# Reading an antibody interface, change by change

The target is a HEAT repeat-containing protein from Actinomycetes: MTAAKRFERAMRLMRRHDPQSQEDGFRLLLPHAADHVGELLQAFADEHDHGLRCWLLELIGAARSPAALPLLVEQLHGDDTSLREWAARGLRLLDTKPAREHLWRARADGLIG

The starting antibody Fv (H: heavy, L: light, each numbered sequentially; target residues carry no prefix): VH: EVQLVESGGGLVQPGGSLRLSCAASGYTFTRFEIHWVRQAPGKGLEWIGGILFQLGVTIFSPKFKGRFTISADTSKNTAYLQMNSLRAEDTAVYYCARSFRGNDFDYWGQGTLVTVSS VL: DIQMTQSPSSLSASVGDRVTITCRASSSSKYLQVHWYQQKPGKAPKLLIYSTSNLESGVPSRFSGSRSGTDFTLTISSLQPEDFATYYCQQSLNGHTFGQGTKVEIK

Predicted starting complex, target first:
């Protein structure tokens, strides 16, 4: 399966309103998240469904890409409690010096647990 | 068949504590969130907080943070609401509800009544 | 913190009437979705509409949901005897917030 076809199929599955289909799509992408960073960032920006935004942010974190740092920091400081926690997890996985600094500050400010 | 069953409600004095249970069955417990919602007699629904097993965290409405805690025993498929420093305005029916990834609440328990009265 | 202001608080209607209930959100976010619940006395709430406009399985097609700006609307196209209940909206973007409820009573 080509990378482009993998991403398209996973997104179709995750956009269904059925939890099992959503998990199937997530599992298809998770091992390959690093191959799809740009597509994941764009999909997160475009998506309106809260649950799917959480799935996408989890995948973005799993990619461990420095390219995701601006988005993860943005969500860390956002108003959405769940997205803040997923962003914090993504920053912990990224584990660069800037990521660790942002996490320390956010915890000190009471934004995350 | 998905079922949620609350228990542990009853009469408690102001300043007291009470622990409610939400026993879940018919689905894989840790794949869904469990949330607590209360309803005072003749009043509307009020979200208290939830446990998000996928993230390993609890989240709360700002109103309840500090007085109430949420926990679970995954070996028993049961979530708990620990309520402390109870006041008369905490008198309500307490529901647990299931959510997938922070969305709508698709299944609810029957509720358990908590009465806080001197 | 996103507030949901639901109106009206109550209404009286006859079988066959078109009924409209509105929730106004304090947020204009494009990511905001609203769910609708029906509650009958002594019973737990029941999901009717999820993610603003999607009908839950087993819910009659006379129920519909929509959004215009910050206003989210539940419509019952032809009220039936079993529809006399209290209705709640819920946002799920930032935590959860319910509207105050709308009691639909027999005229």
């Amino acid at each position: 399966m080509t990378a482009a076809k993998r991403f398209e199929r996973a997104m179709r599955l995750m956009r269904r309103h059925d939890p099992q289909s959503q998990e199937d799509g997530f599992r298809l992408l998770l091992p390959h998240a690093a191959d799809h960073v740009g597509e994941l960032l764009q999909a997160f920006a475009d998506e309106h469904d809260h649950g799917l935004r959480c799935w996408l942010l989890e995948l973005i974190g799993a990619a461990r890409s420095p390219a995701a740092l601006p988005l993860l920091v943005e969500q860390l400081h956002g108003d959405d409690t769940s997205l803040r926690e997923w962003a914090a997890r993504g920053l912990r996985l990224l584990d660069t010096k800037p990521a660790r600094e942002h996490l320390w500050r956010a915890r000190a400010d009471g934004l995350i647990g | 068949e998905v079922q949620l069953v609350e228990s542990g409600g009853g009469l408690v004095q102001p300043g007291g504590s009470l622990r409610l249970s939400c026993a879940a069955s018919g689905y894989t417990f840790t794949r869904f969130e469990i949330h607590w919602v209360r309803q005072a007699p003749g009043k509307g629904l009020e979200w208290i907080g939830g446990i998000l097993f996928q993230l390993g965290v609890t989240i709360f409405s700002p109103k309840f943070k500090g007085r109430f805690t949420i926990s679970a025993d995954t070996s028993k498929n049961t979530a708990y609401l620990q309520m402390n420093s109870l006041r008369a305005e905490d008198t309500a029916v307490y529901y647990c509800a299931r959510s997938f990834r922070g969305n709508d609440f698709d299944y609810w328990g029957q509720g358990t009544l908590v009465t806080v009265s001197s | 913190d996103i507030q949901m202001t639901q109106s009206p608080s109550s209404l009286s209607a006859s079988v066959g009437d078109r009924v409209t209930i509105t929730c106004r959100a304090s947020s204009s976010s494009k990511y905001l979705q609203v769910h609708w619940y029906q509650q009958k006395p002594g019973k737990a709430p029941k999901l009717l509409i999820y993610s603003t406009s999607n009908l839950e399985s087993g819910v009659p097609s006379r129920f519909s949901g929509s959004r215009s700006g910050t206003d989210f609307t539940l419509t019952i196209s032809s009220l039936q005897p079993e529809d006399f209940a209290t209705y709640y909206c819920q946002q799920s973007l930032n935590g959860h917030t319910f509207g105050q409820g709308t009691k639909v009573e027999i005229k």

All structures and binding changes here are computed predictions, not measurements.

## 1. H:Leu55Arg

In CDR-H2, H:Leu55 rests against Glu85 and Trp86 on a target helix. Does H:Leu55Arg retain less predicted affinity than the starting design?

Yes, far less, and no reliable binding arrangement emerges. Arginine could in principle pair with Glu85, but this spot probably prefers a nonpolar side chain.

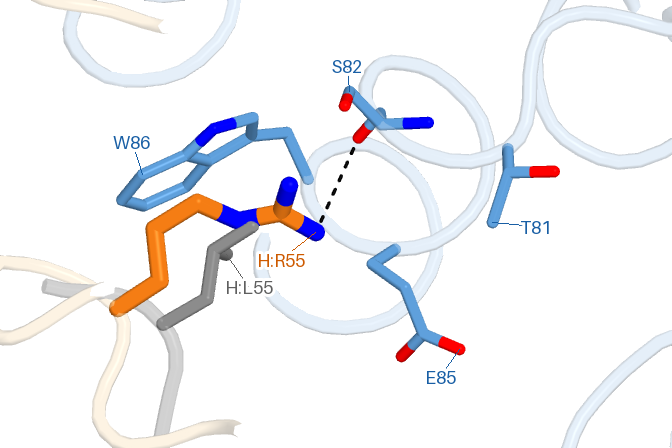
H:Leu55Arg near Glu85 and Trp86, with the old side chain gray, the new one orange and target residues blue. These views use one predicted model apiece and draw its polar contacts as dashes; a bond that most other predictions lack is treated as absent in the text.

## 2. H:Leu52Pro

H:Leu52, also in CDR-H2, only grazes Ser82. Does H:Leu52Pro improve predicted binding?

It appears not; little changes. Proline makes no consistent contact, while H:Arg31 gains a hydrogen bond to Gln20. The leucine seems to contribute little. The starting design remains the incumbent, the best so far.

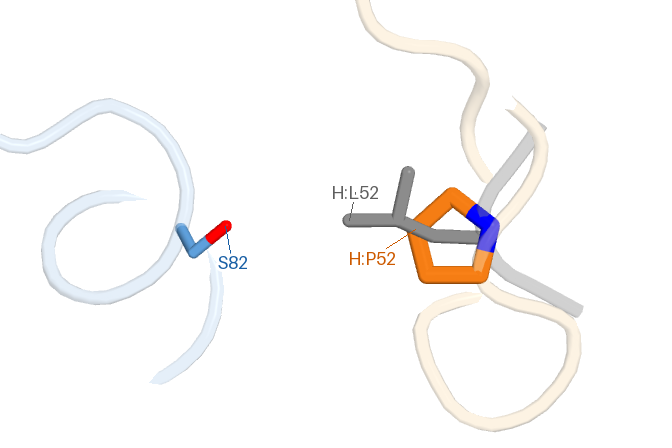
H:Leu52Pro near Ser82.

## 3. H:Leu55Val + H:Arg101Ile

H:Leu55 covers Glu85 and Trp86. In CDR-H3, H:Arg101 lies against Gly51, Trp55 and Trp86 and forms a salt bridge with Glu58. Is this variant a predicted improvement or regression?

A large regression, with no dependable complex. Both side chains shorten and the salt bridge becomes impossible, so either change could be responsible.

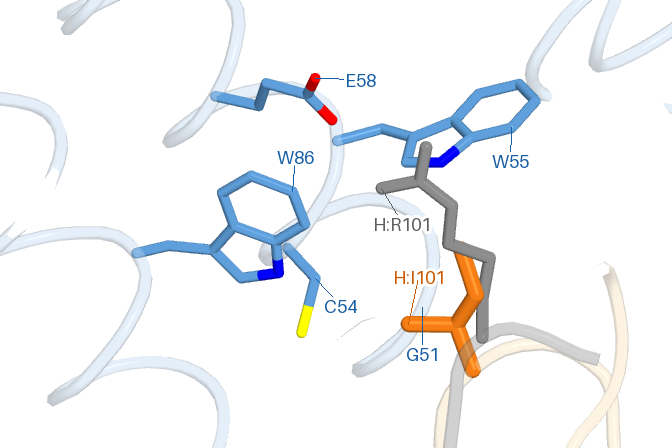
H:Arg101Ile near Trp55, Glu58 and Trp86.

## 4. H:Gly102Asn + L:Ser92Asn

H:Gly102 in CDR-H3 and L:Ser92 in CDR-L3 each brush His50. With asparagine at both, is the binder expected to hold more firmly?

Yes, and this variant becomes the incumbent. Both asparagines pack against His50, and H:Asn102 hydrogen-bonds to Ser82 and, through its backbone, to His50. They probably fill underused polar space, though their contributions cannot be separated.

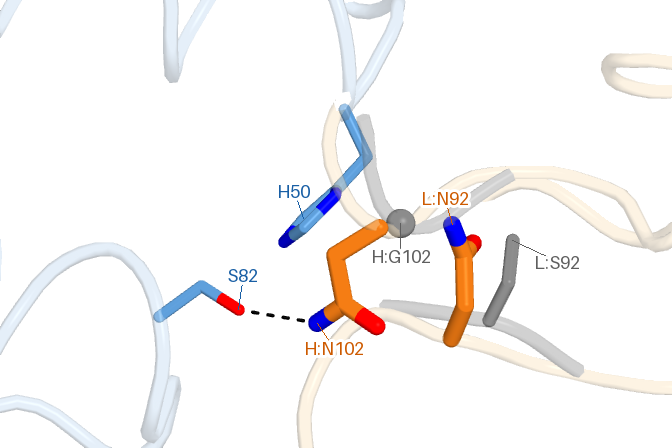
H:Gly102Asn + L:Ser92Asn near His50 and Ser82.

## 5. H:Leu55Ile

H:Leu55 still sits on Glu85 and Trp86. Does its isomer, isoleucine, retain less predicted affinity than the incumbent?

No, it holds more, and the change is kept. Isoleucine touches the same pair, while H:Gln54 loses contact with Trp86 and Arg89. These contacts do not explain the gain.

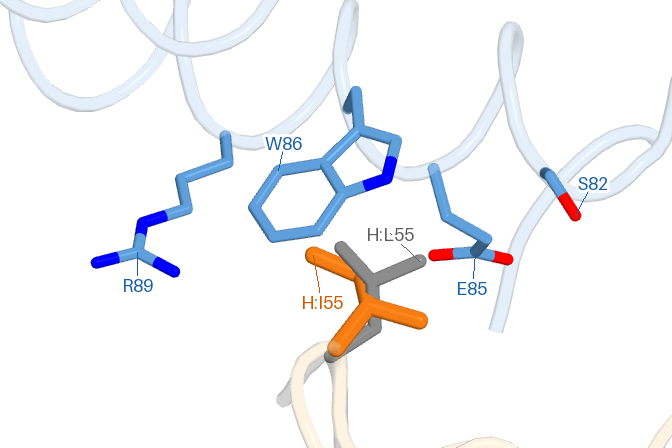
H:Leu55Ile near Glu85, Trp86 and Arg89.

## 6. H:Asn102Leu

H:Asn102 hydrogen-bonds to His50 and Ser82. Does similarly sized leucine improve predicted binding?

It appears not; binding worsens sharply. Leucine finds no lasting partner, and H:Arg101 leaves Gly51. The site likely needs the amide's hydrogen bonding, which bulk cannot replace.

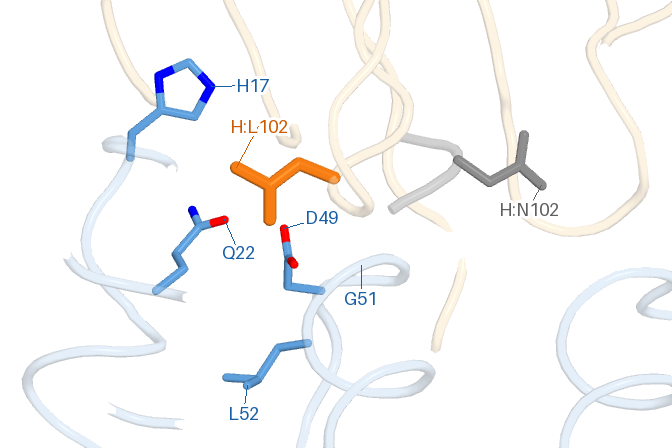
H:Asn102Leu near Asp49 and Gly51, with the old binder laid onto the new pose.

## 7. L:Gln33Arg

In CDR-L1, L:Gln33 leans on His48 in a target loop. Is L:Gln33Arg a predicted improvement or regression?

A large regression. Arginine still touches His48 and CDR-L3 gains contacts, but the hydrogen bonds from H:Asn103 to Asp49 and L:Lys30 to His48 disappear. The longer side chain may displace its neighbors.

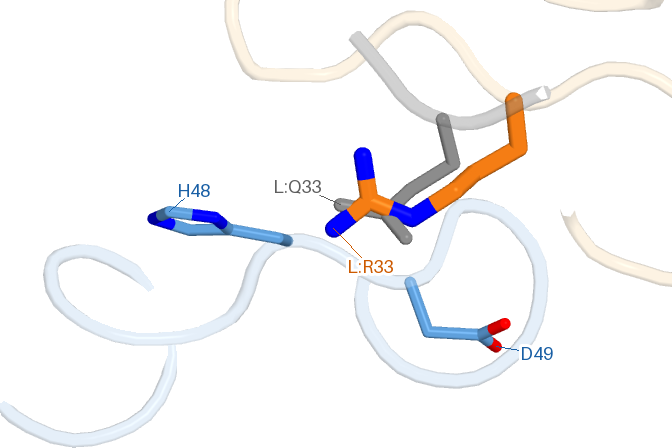
L:Gln33Arg near His48 and Asp49.

## 8. H:Arg31Lys + H:Asn103Leu

In CDR-H1, H:Arg31 forms a salt bridge with helical Glu23, while H:Asn103 in CDR-H3 hydrogen-bonds to Asp49. Would this variant be expected to grip more firmly?

No, far less firmly, and its placement is uncertain. Lysine keeps the charge with different geometry, and leucine's side chain cannot hydrogen-bond. Either could matter.

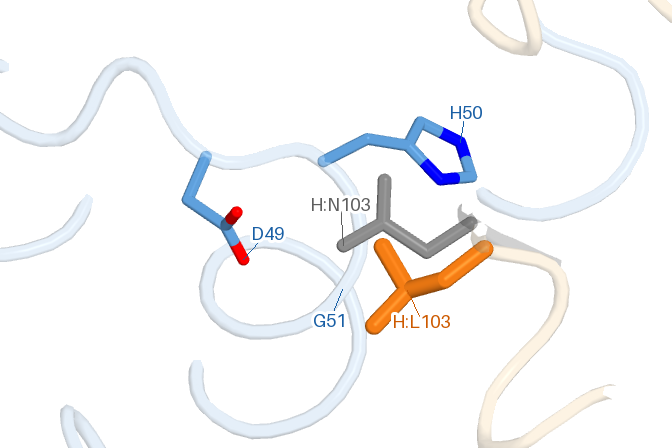
H:Asn103Leu near Asp49, His50 and Gly51.

## 9. H:Arg101Lys + L:Tyr50Asn

H:Arg101 bridges to Glu58 beside Trp55 and Trp86, and framework residue L:Tyr50 packs against His17. Does this variant retain less predicted affinity?

Yes, much less. Lysine keeps the salt bridge but loses Trp86 and a backbone hydrogen bond to His50, while asparagine hardly reaches His17. Arginine's flat guanidinium may suit the tryptophans better, but the lost tyrosine could equally be the cause.

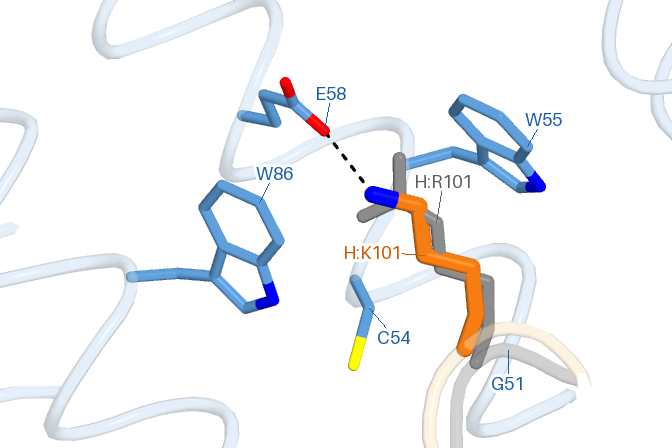
H:Arg101Lys near Trp55, Glu58 and Trp86.

## 10. H:Arg31Leu + L:Glu56Lys

H:Arg31 pairs with Glu23, and L:Glu56 in CDR-L2 hydrogen-bonds to His17. Do these changes improve predicted binding?

It appears not; binding falls steeply. Leucine only skims Glu23, and lysine has no regular partner. Both lost polar interactions may contribute.

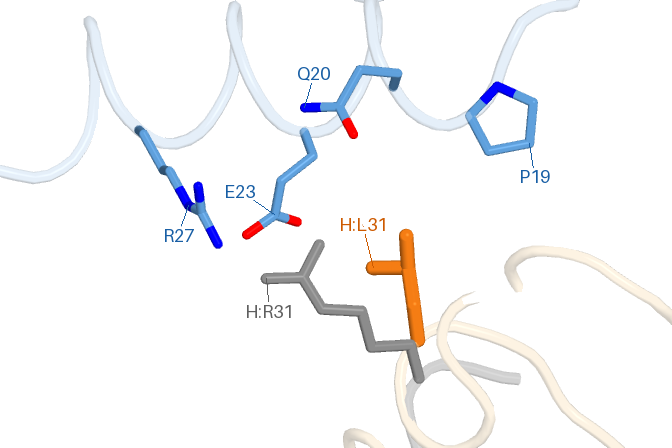
H:Arg31Leu near Glu23 and Arg27.

## 11. H:Arg31His

Here H:Arg31, the partner of Glu23, changes alone. Is histidine a predicted improvement or regression?

A regression. Histidine hydrogen-bonds to Glu23, but the salt bridge is gone. Being shorter and mostly neutral, it probably complements the carboxylate less well.

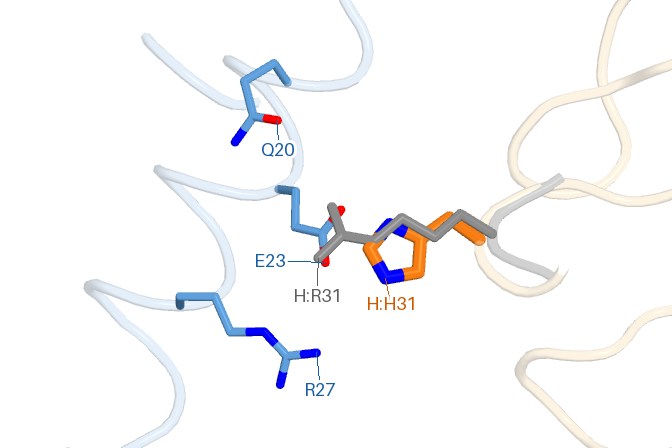
H:Arg31His near Glu23 and Arg27.

## 12. H:Arg101Val + L:Lys30Trp

H:Arg101 engages Glu58 and both tryptophans, while the backbone of L:Lys30 in CDR-L1 hydrogen-bonds to His48. Would this variant be expected to hold more firmly?

No, far less firmly, with no trustworthy fit. Valine lacks arginine's reach and charge, and tryptophan may crowd the His48 loop. Neither effect is isolated.

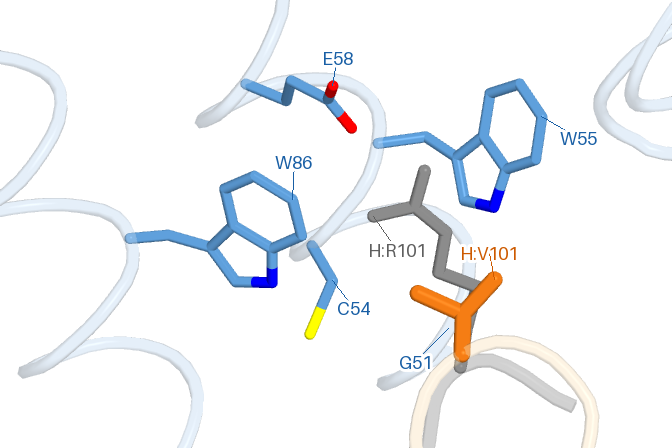
H:Arg101Val near Trp55, Glu58 and Trp86.

## 13. H:Asn103Glu

H:Asn103 hydrogen-bonds to the acidic Asp49. Does glutamate here retain less predicted affinity?

No, it holds more, and joins the incumbent. It switches partners, packing against and hydrogen-bonding to His50. Some contacts elsewhere lapse, but L:Leu93 gains Asp80 and a backbone hydrogen bond with Thr81. The carboxylate plausibly suits the histidine, and the wider rearrangement may help too.

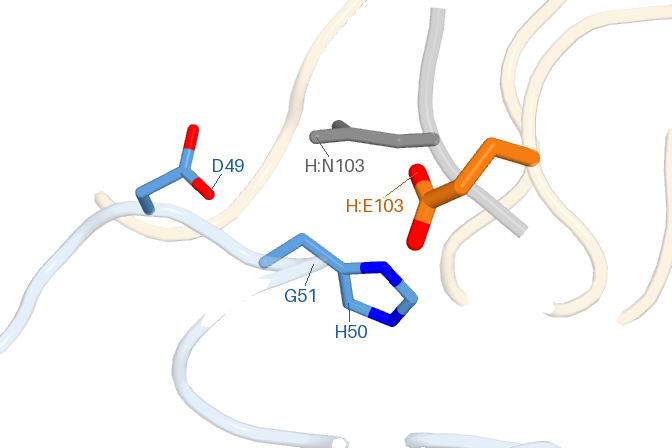
H:Asn103Glu near Asp49 and His50.

## 14. H:Ile55Leu

H:Ile55 lies on Glu85 and Trp86. Does restoring leucine improve predicted binding?

It appears so, and the change is kept. Leucine now reaches Arg89 as well. Since isoleucine was favored earlier, the preference probably depends on the surrounding interface, which H:Asn103Glu has altered.

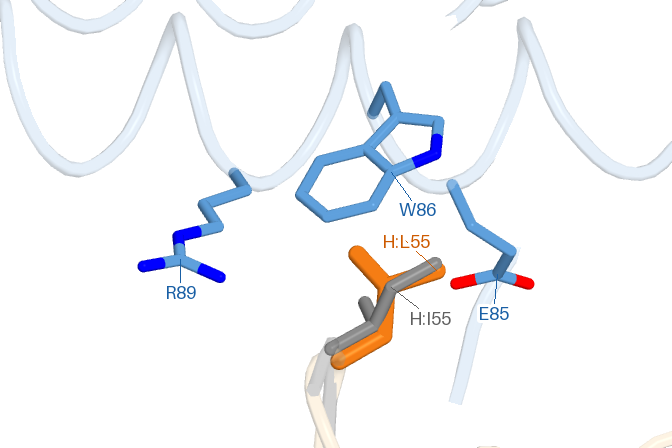
H:Ile55Leu near Glu85, Trp86 and Arg89.

## 15. H:Leu55Val

H:Leu55 now spans Glu85, Trp86 and Arg89. Is valine, on its own, a predicted improvement or regression?

A large regression, leaving no convincing complex. One carbon smaller than leucine or isoleucine, valine probably covers too little of this patch.

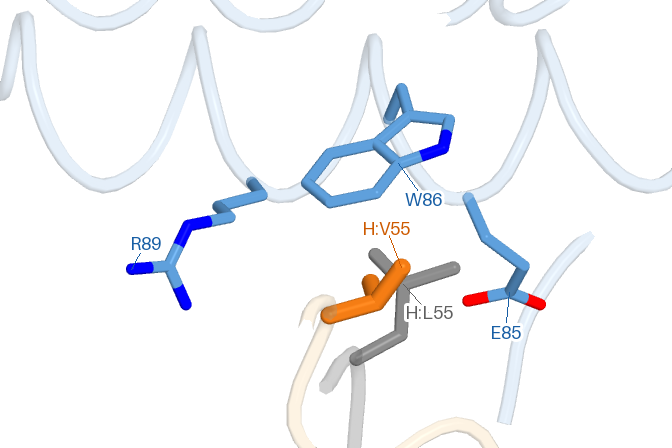
H:Leu55Val near Glu85, Trp86 and Arg89.

## 16. H:Arg101His + L:Lys30Arg

H:Arg101 contacts Trp55, Glu58 and Trp86, and L:Lys30 rests on His48. Would this variant be expected to bind more firmly?

No, far less firmly, and its position is unresolved. Histidine may fall short of Glu58, though the change at L:30 cannot be excluded.

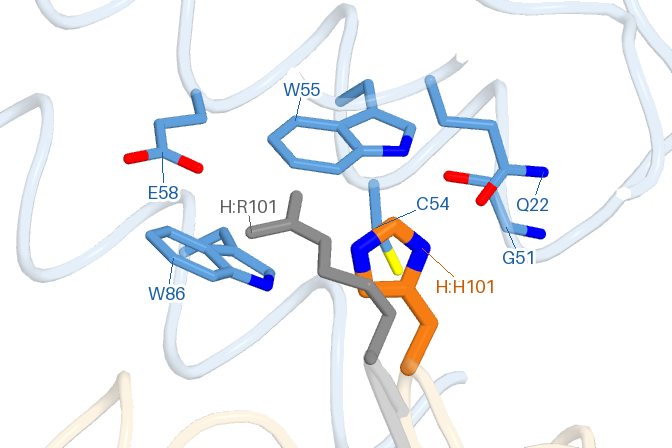
H:Arg101His near Trp55, Glu58 and Trp86.

## 17. H:Val57Ile

In CDR-H2, H:Val57 touches Glu85. Does H:Val57Ile retain less predicted affinity?

No, about the same, so the incumbent stands. Isoleucine keeps Glu85, while H:Leu55 loses Arg89. The extra carbon seems to offer no net benefit.

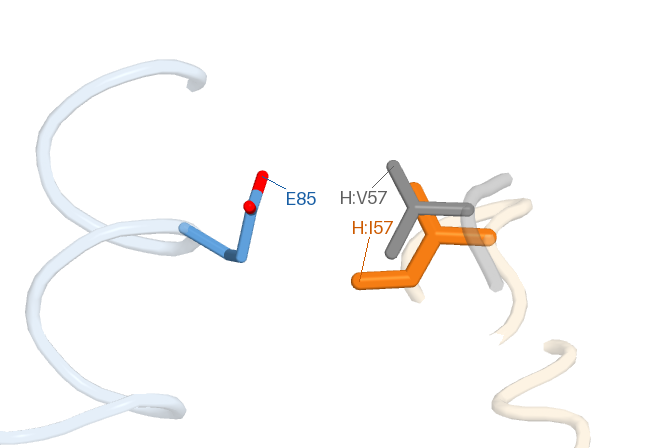
H:Val57Ile near Glu85.

## What the predictions favor

The best design is variant 14, carrying H:Gly102Asn + H:Asn103Glu + L:Ser92Asn, with a confidently modelled interface and far better predicted binding than the start: VH: EVQLVESGGGLVQPGGSLRLSCAASGYTFTRFEIHWVRQAPGKGLEWIGGILFQLGVTIFSPKFKGRFTISADTSKNTAYLQMNSLRAEDTAVYYCARSFRNEDFDYWGQGTLVTVSS VL: DIQMTQSPSSLSASVGDRVTITCRASSSSKYLQVHWYQQKPGKAPKLLIYSTSNLESGVPSRFSGSRSGTDFTLTISSLQPEDFATYYCQQNLNGHTFGQGTKVEIK

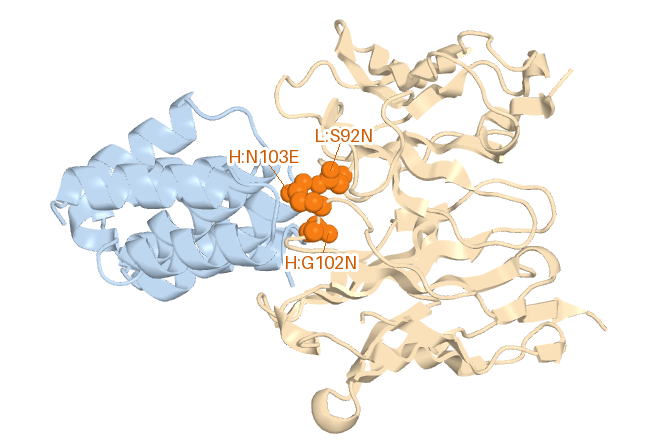
The final complex, target pale blue and binder pale orange, with side chains that differ from the start as orange spheres.

The predictions favor arginine at H:31 for Glu23, and apparently at H:101 for Glu58 and the two tryptophans. Every variant replacing H:Arg101 fares much worse, though each carries a second change. Around His50 and Ser82, they favor hydrogen-bonding side chains: asparagine at H:102 and glutamate at H:103. L:Asn92 is retained, but its own value is unproven.

The Glu85 and Trp86 patch suits a nonpolar residue of leucine's size at H:55, with leucine preferred in the final setting. H:Phe100 against Pro19 and Trp55, and L:Tyr31 against His48 and Arg53, supply aromatic packing that no variant tests.

Avoid arginine or valine at H:55, leucine at H:102, arginine at L:33, and giving up either salt bridge. A nearby opposite charge is not enough: the side chain must also fit.